# An antibody Fv against a DivIVA domain-containing protein

The binder covers a largely helical face of a DivIVA domain-containing protein from Nocardioides faecalis. This surface comprises the N-terminal helix, the loop after it and parts of neighbouring helices, mixing hydrophobic patches with acidic side chains.

Target sequence: MPMSHAVSEMIQSARFTPVRFRHGYDMGEVDDLLDRVSREAAQGGAVRPLIEGRRFTQVRFREGYEMAEVDDLLARVVELADS

Starting Fv: VH: QVQLVQSGAEVKKPGSSVKVSCKASGGILSYLQISWVRQAPGQGLEWMGWILPLFGKTNYAQKFQGRVIITADESSNTAYMELNSLKSEDTAVYYCAKPANIYGVSPSGRAVAGLGIWGQGTMVTVSS VL: DIVLTQTPLSLPVSLGDQASISCRSSQSLLHSNGKTYLHWYLQKPGQSPKLLIYKVSNRLSGVPDRFSGSGSGTDFTLKISRVEAEDLGVYFCSQEGYGPRSTFGAGTKLELK

In silico complex, binder last:
Amino acid sequence: MPMSHAVSEMIQSARFTPVRFRHGYDMGEVDDLLDRVSREAAQGGAVRPLIEGRRFTQVRFREGYEMAEVDDLLARVVELADS
Amino acid sequence: QVQLVQSGAEVKKPGSSVKVSCKASGGILSYLQISWVRQAPGQGLEWMGWILPLFGKTNYAQKFQGRVIITADESSNTAYMELNSLKSEDTAVYYCAKPANIYGVSPSGRAVAGLGIWGQGTMVTVSS
Amino acid sequence: DIVLTQTPLSLPVSLGDQASISCRSSQSLLHSNGKTYLHWYLQKPGQSPKLLIYKVSNRLSGVPDRFSGSGSGTDFTLKISRVEAEDLGVYFCSQEGYGPRSTFGAGTKLELK
């Protein structure tokens, strides 16, 4: 499996636990980043620059994504893409 | 393209267990979400659960909680669905499936695009 | 769990007819991220289900443009503008969003009169 395909499969399979009444990442921002990363990977581009230093708006009074799960996915994406 | 190939048909007695395999080819199972869906003869589709092997995460339909165990074996690139305490109403075709990969064509691009790749199905018959 | 109610359960047609299949959800499928994870599948006799439409209205690659999906909130529709023989079978809607659990509608059998 090409590395670009593997990154895309990992992102396409991802599911995050929704959280409320504690901080989570803004769902739209996470989804938008993952779409950009998936597209960049499919085109053979570098994904680390898209992910490094990225900060998401944290939300509490509406559903967000569990932050640890998002962080873990992004770390694994960078690790796979750099290998 | 990922392909999912399932184990062969099984005939089981009530009270026993069945373990259906789903081998992935053209992809690395650990990076995939694998869902299990069954279909009783002449009936509709019934979602059973899914596994995310990379994160060690499973989720089961309430109806099957306590009876179903979904696992993955990275070394054989194979997912498994085990259903315990079988009853005659568990007679069905059991499918494994994975989300469609839709990179570059969807505003989202996320894997929650529906189940795009399905195994061929495994008939499990439970009869006395 | 979210219940999806499909109507009709059986839809007899002649080739060339328009067909319209409804899927109604017991609660809104609009997620807080602004997306709706409502999908449509076709299962032909003796085959595994095949994904046709994802996220309400997006055709999977290779699906003919005579298939279109629409809807929002709780009400969704699959339309086939001109039914062909290869379109016969059972159609299922599903919701497979961010939540932990997915569900399917009971199915709509598209069959010849």

Numbering runs sequentially along each chain, without an antibody numbering scheme. All structures and effects on binding described here come from prediction, not laboratory measurement.

## The rim of the interface and the first helix

Trial 1 puts leucine in place of both heavy-chain Ile102 and light-chain Tyr98. The variant is predicted to outperform the starting Fv in binding and becomes the working design. Heavy-chain Leu102 only grazes target Gln12, as isoleucine does, while light-chain Leu98 gives up the packing on target Tyr65. Heavy-chain Gln33 gains a hydrogen bond to target Arg15, but neither mutation can be credited separately.

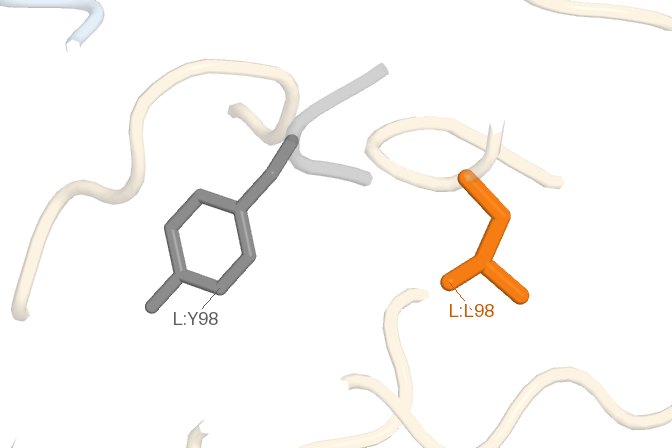
Leucine (orange) in place of light-chain Tyr98 (gray, overlaid on the new pose), with no target residue (blue in these close-ups) near enough to draw. These views use one predicted model apiece and draw its polar contacts as dashes; a bond that most other predictions lack is treated as absent in the text.

Trial 2 places tyrosine at heavy-chain Lys98 and glutamate at heavy-chain Val112. By the model's reckoning, this is a far weaker binder than the working design. It has no reliable pose. Tyrosine cannot reproduce the lysine's salt bridge to target Glu9, a plausible cost, though the new charge at a position bordering target Arg15 may also matter.

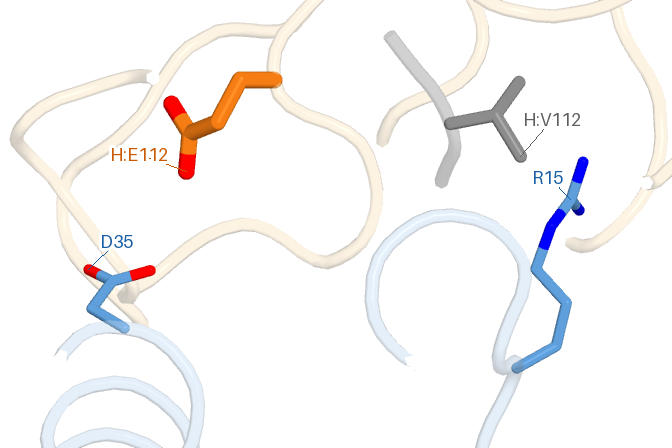
Glutamate in place of heavy-chain Val112, overlaid on the earlier pose near target Arg15 and Asp35.

Trial 3 uses leucine in place of heavy-chain Tyr31. The predicted consequence is strengthened binding, and the mutation is kept. Leucine retains the packing on target Ala6 and Met10 and the backbone hydrogen bond to Ser13, losing only Leu80. A smaller aliphatic group apparently suffices here. Heavy-chain Phe55 gains packing on target Ser13 and Ala14, although heavy-chain Lys57 loses its salt bridge to target Glu69.

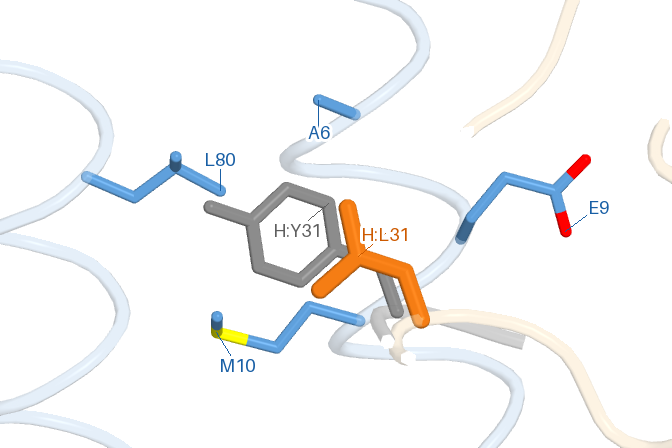
Leucine in place of heavy-chain Tyr31, with target Ala6, Glu9, Met10 and Leu80.

## The central helix and loop contacts

Trial 4 makes four heavy-chain mutations: phenylalanine in place of Gly26, asparagine for Leu54, threonine for Phe55 and histidine for Arg110. Compared with the working design, this binder shows a large loss of predicted affinity. Its placement is uncertain. Gly26 only brushes the target, but Leu54 and Phe55 cover target Met10 and Leu73, and Arg110 pairs with target Asp31. Removing hydrophobic cover and a salt bridge together probably costs too much.

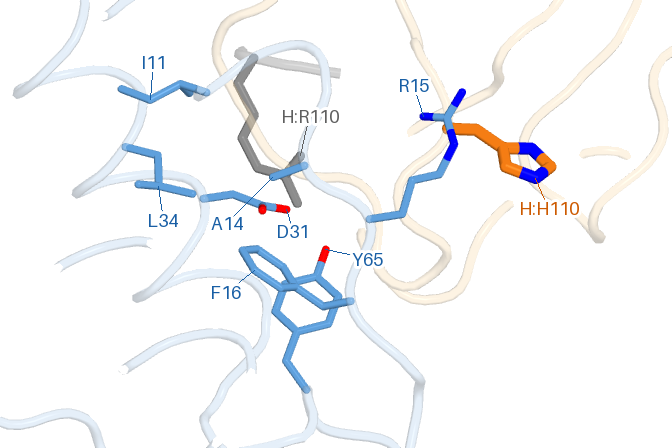
Histidine in place of heavy-chain Arg110, overlaid on the earlier pose among target Ile11, Phe16, Asp31 and Leu34.

Trial 5 tries asparagine in place of heavy-chain Gln33. In predicted binding, it underperforms the working design. The shorter amide keeps the hydrogen bond to target Arg15 and adds contacts with Ser13. However, heavy-chain Ala100 loses a backbone hydrogen bond to target Gln12, and heavy-chain Phe55 shifts away from target Ser13 and Ala14. These mixed changes offer no clear explanation.

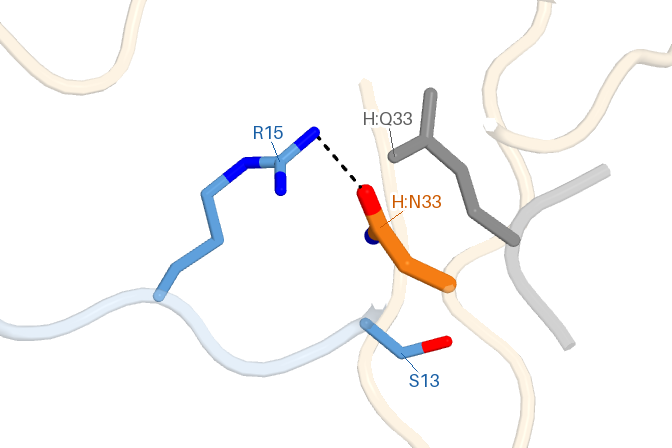
Asparagine in place of heavy-chain Gln33, with target Ser13 and Arg15.

Trial 6 introduces glutamate in place of heavy-chain Gly104. The model rates it a much weaker binder than the working design. No dependable pose emerges. Glycine only skims target Arg39, so lost contacts explain little; in this sequence context, the loop may need its flexibility.

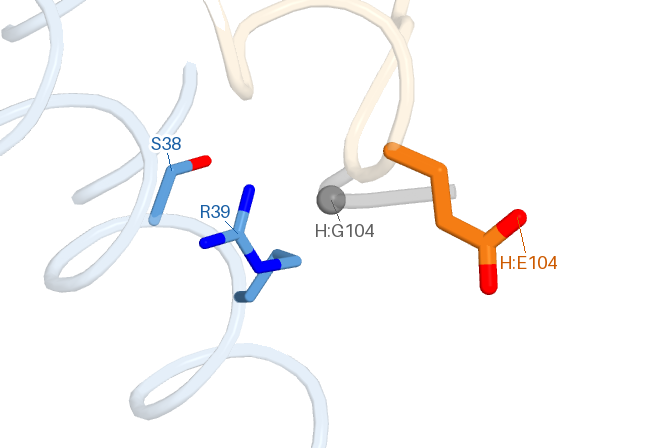
Glutamate in place of heavy-chain Gly104, overlaid on the earlier pose beside target Ser38 and Arg39.

Trial 7 puts glycine in place of light-chain Pro100. The computed result is stronger binding, making this the working design. Proline has no persistent contact, and glycine only brushes target Arg15. Heavy-chain Gln33 meanwhile moves its hydrogen bonding from target Arg15 to Ser13. The benefit is probably indirect, perhaps from a less constrained loop.

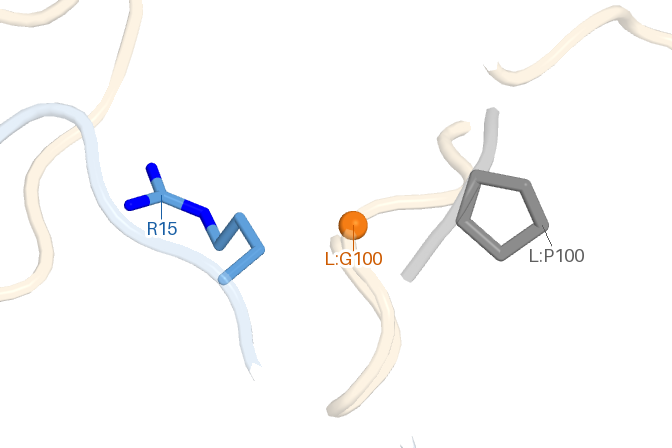
Glycine in place of light-chain Pro100, near target Arg15.

Trial 8 combines asparagine in place of heavy-chain Gln33, proline for heavy-chain Asn101, tyrosine for light-chain Leu98 and glycine for light-chain Ser102. Relative to the working design, modelled affinity falls. Proline forfeits the hydrogen bonds to target Ser8 and Glu9, and heavy-chain Asn33 keeps only packing on target Ser13. The tyrosine trades target Pro18 and Met27 for Arg15 and Tyr65, while light-chain position 102 stays out of contact. Lost hydrogen bonding along the helix is a likely contributor.

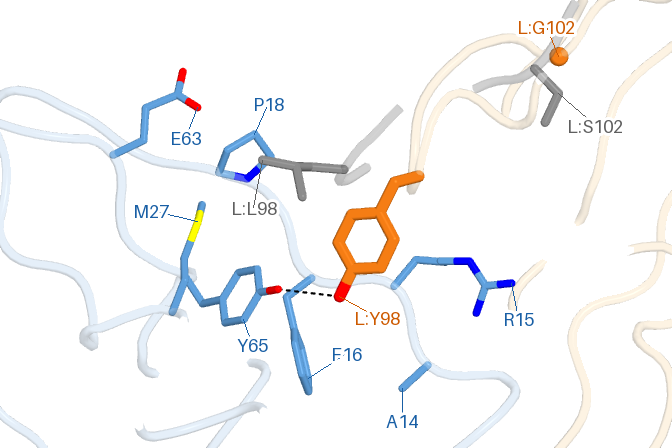
Tyrosine in place of light-chain Leu98 and glycine in place of light-chain Ser102, with target Arg15, Pro18, Met27 and Tyr65.

## The heavy-chain third loop and its neighbours

Trial 9 pairs glutamate in place of heavy-chain Gly104 with arginine in place of heavy-chain Ala111. Predicted binding roughly parallels that of the working design, which stays unchanged. The glutamate makes no lasting contact. Arginine replaces alanine's backbone hydrogen bonds to target Gln12 and Asp35 with packing on Ile11 and Leu34 and a salt bridge to Asp31. It appears to take over part of heavy-chain Arg110's role, which may offset the glutamate's cost.

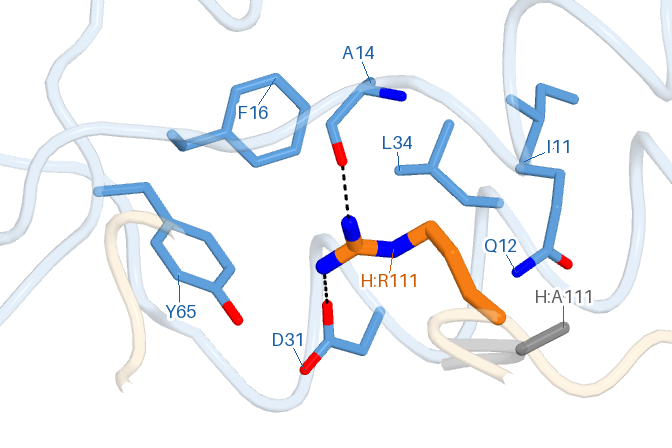
Arginine in place of heavy-chain Ala111, with target Ile11, Ala14, Asp31 and Leu34.

Trial 10 has arginine in place of heavy-chain Lys98, asparagine for heavy-chain Leu102, threonine for heavy-chain Tyr103 and tryptophan for light-chain Gly100. By the model's estimate, it binds far more weakly than the working design. The complex is not reliably placed. The original heavy-chain residues engage target Glu9, Gln12 and His5, respectively, and tryptophan may crowd target Arg15, but the causes cannot be separated.

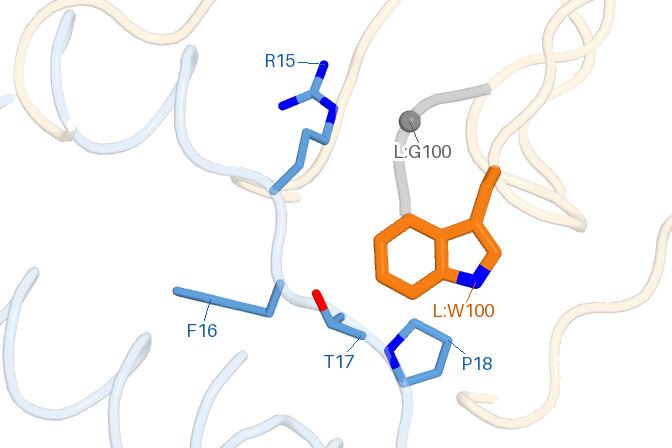
Tryptophan in place of light-chain Gly100, overlaid on the earlier pose by target Arg15, Phe16, Thr17 and Pro18.

Trial 11 tests aspartate in place of heavy-chain Arg110. The expected consequence is greatly weakened binding. Arginine hydrogen-bonds to the backbone of target Ile11 and Ala14 and lies against Asp31 and Leu34; aspartate merely grazes Asp35. A short, negative side chain seems ill suited to this acidic site.

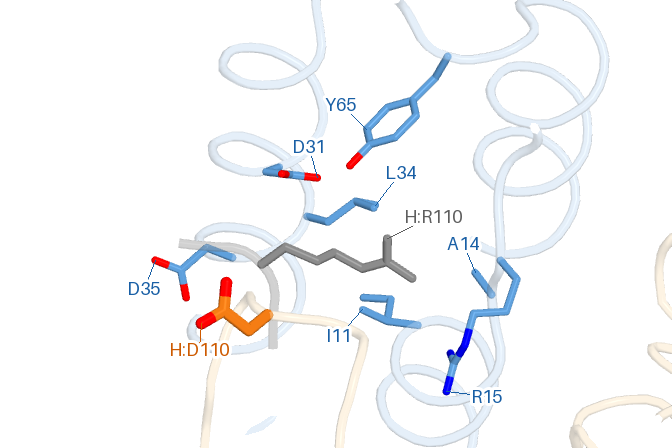
Aspartate in place of heavy-chain Arg110, with target Ile11, Ala14, Asp31, Leu34 and Asp35.

Trial 12 takes arginine in place of heavy-chain Ala111 alone. Against the working design, predicted affinity is essentially unchanged, and the mutation is not adopted. The backbone hydrogen bonds to target Gln12 and Asp35 disappear, and arginine sits near the like-charged Arg15 without a salt bridge. Gains elsewhere, including heavy-chain Tyr103 packing on target Ser8, may compensate.

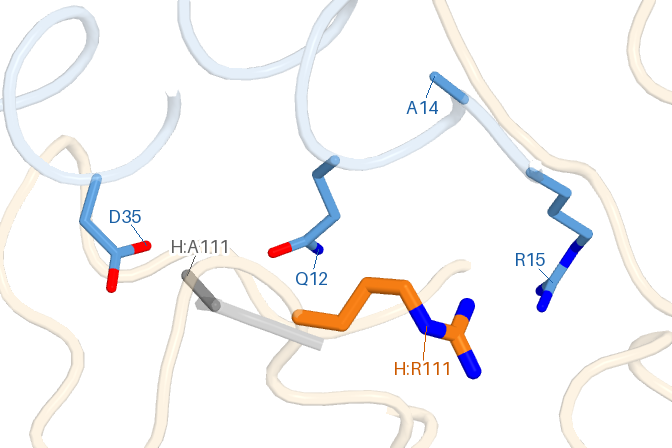
Arginine in place of heavy-chain Ala111, with target Gln12, Ala14, Arg15 and Asp35.

Trial 13 combines four heavy-chain mutations: asparagine in place of Gln33, tyrosine for Leu52, glutamate for Gly104 and arginine for Ala111. In computed binding it outperforms the working design, and all four are carried forward. Asn33 preserves the contacts with target Ser13. Tyr52 extends leucine's packing on that serine to Ala14 and hydrogen-bonds to the target's Met10 backbone. Glu104 just reaches target Ala42, while Arg111 packs on target Ile11, Leu34 and Ser38 and forms a salt bridge with Asp35. Tyr52 is the only previously untried mutation, but the gain may depend on the combination.

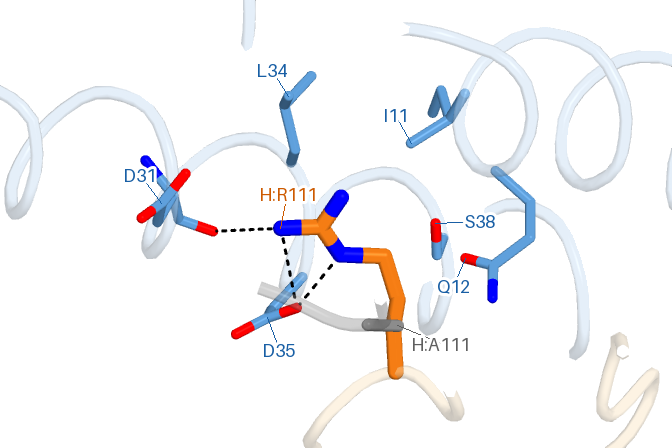
Arginine in place of heavy-chain Ala111, with target Ile11, Leu34, Asp35 and Ser38.

## The aromatic contacts along the helices

Trial 14 puts tyrosine in place of heavy-chain Leu31, phenylalanine for heavy-chain Tyr103, asparagine for light-chain Gly99 and serine for light-chain Gly100. The model judges it a far weaker binder than the working design. Phe103 lacks the hydroxyl and loses the hydrogen bond to target Glu9, and Tyr31 trades target Ala6 for Leu80, reversing an earlier helpful mutation. Both may contribute, despite a new hydrogen bond from Asn99 to target Thr17. Ser100 makes no stable contact.

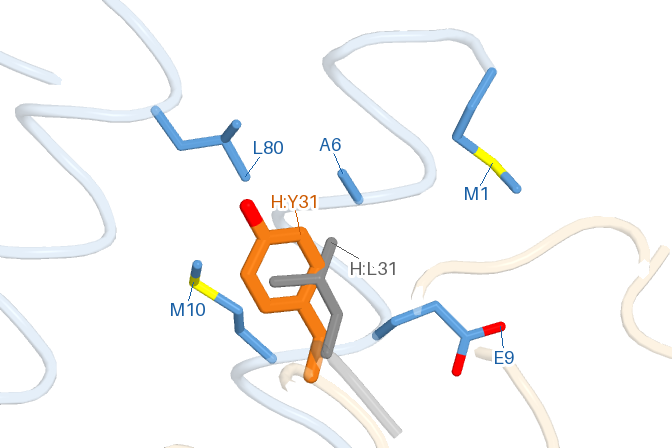
Tyrosine in place of heavy-chain Leu31, with target Ala6, Glu9, Met10 and Leu80.

Trial 15 introduces leucine in place of heavy-chain Phe55, asparagine for heavy-chain Lys98, phenylalanine for heavy-chain Tyr103 and aspartate for light-chain Gly100. The predicted effect is sharply weakened binding. Target Glu9 loses both its salt bridge to the lysine and its hydrogen bond to the tyrosine. Leu55 keeps target Asp72 but misses Leu73 and Arg76, and the aspartate finds no partner. These losses probably add up.

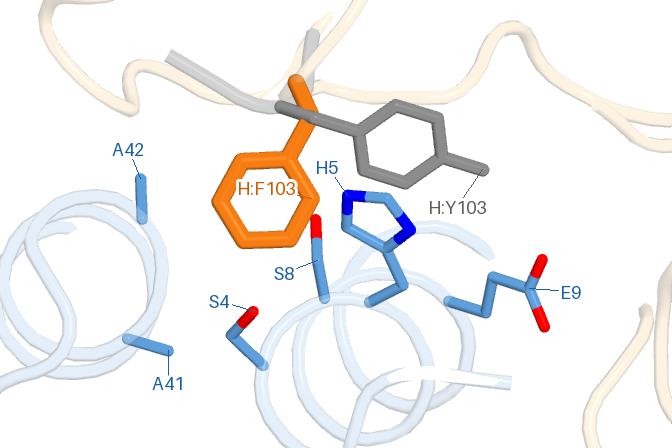
Phenylalanine in place of heavy-chain Tyr103, with target Ser4, His5, Ser8, Glu9 and Ala42.

Trial 16 uses leucine in place of heavy-chain Ile28 and tryptophan in place of heavy-chain Tyr103. Compared with the working design, it shows a loss of predicted affinity. Position 28 still only brushes target Met1. Tryptophan packs on target His5 and Ser8 without bonding to Glu9, and the same loop loses contacts with target Arg39 and Gln43. Extra ring area seems a poor substitute for the hydroxyl, though this mutation is not tested alone.

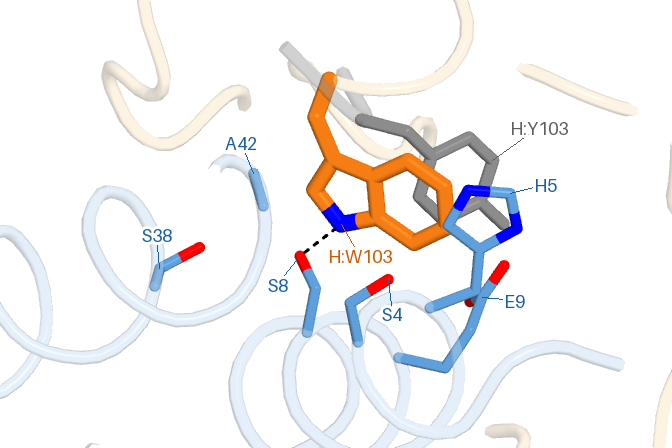
Tryptophan in place of heavy-chain Tyr103, with target His5, Ser8, Glu9 and Ala42.

## The interface as a whole

The best design comes from trial 13. It is predicted to bind far better than the starting Fv, with a confidently modelled interface.

Final Fv: VH: QVQLVQSGAEVKKPGSSVKVSCKASGGILSLLNISWVRQAPGQGLEWMGWIYPLFGKTNYAQKFQGRVIITADESSNTAYMELNSLKSEDTAVYYCAKPANLYEVSPSGRRVAGLGIWGQGTMVTVSS VL: DIVLTQTPLSLPVSLGDQASISCRSSQSLLHSNGKTYLHWYLQKPGQSPKLLIYKVSNRLSGVPDRFSGSGSGTDFTLKISRVEAEDLGVYFCSQEGLGGRSTFGAGTKLELK

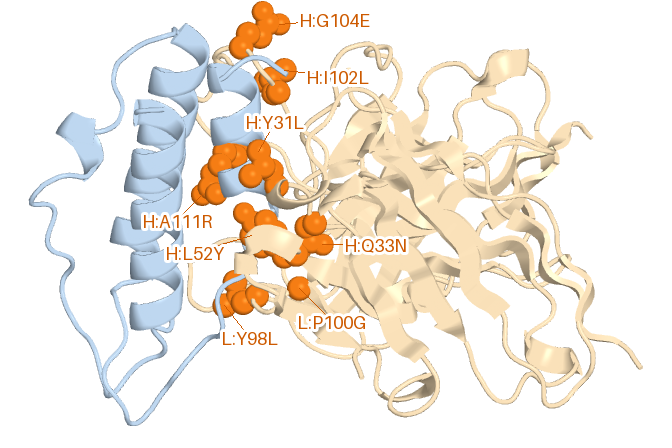
The final complex, with the target pale blue, the binder pale orange and side chains that differ from the start as orange spheres.

The predictions favor polar partners along the target's first helix. Heavy-chain Lys98, Asn101 and Tyr103 supply positive charge and hydrogen bonds to target Glu9, while heavy-chain Asn33 and Tyr52 meet target Ser13. They also favor hydrophobic cover: heavy-chain Leu31 and Leu54 over target Met10, and heavy-chain Phe55 over target Leu73 and Arg76. The site around target Ile11, Leu34, Asp31 and Asp35 suits a long, positive side chain, supplied by heavy-chain Arg110 or Arg111. Near target Arg15, glycine is preferred at light-chain position 100.

The predictions argue against a negative charge at heavy-chain position 110 and against removing the partners of target Glu9, although the latter evidence comes from combined mutations. Heavy-chain Asn33 and Glu104 call for caution: each lowers predicted binding alone, and they are favored only together with heavy-chain Tyr52 and Arg111.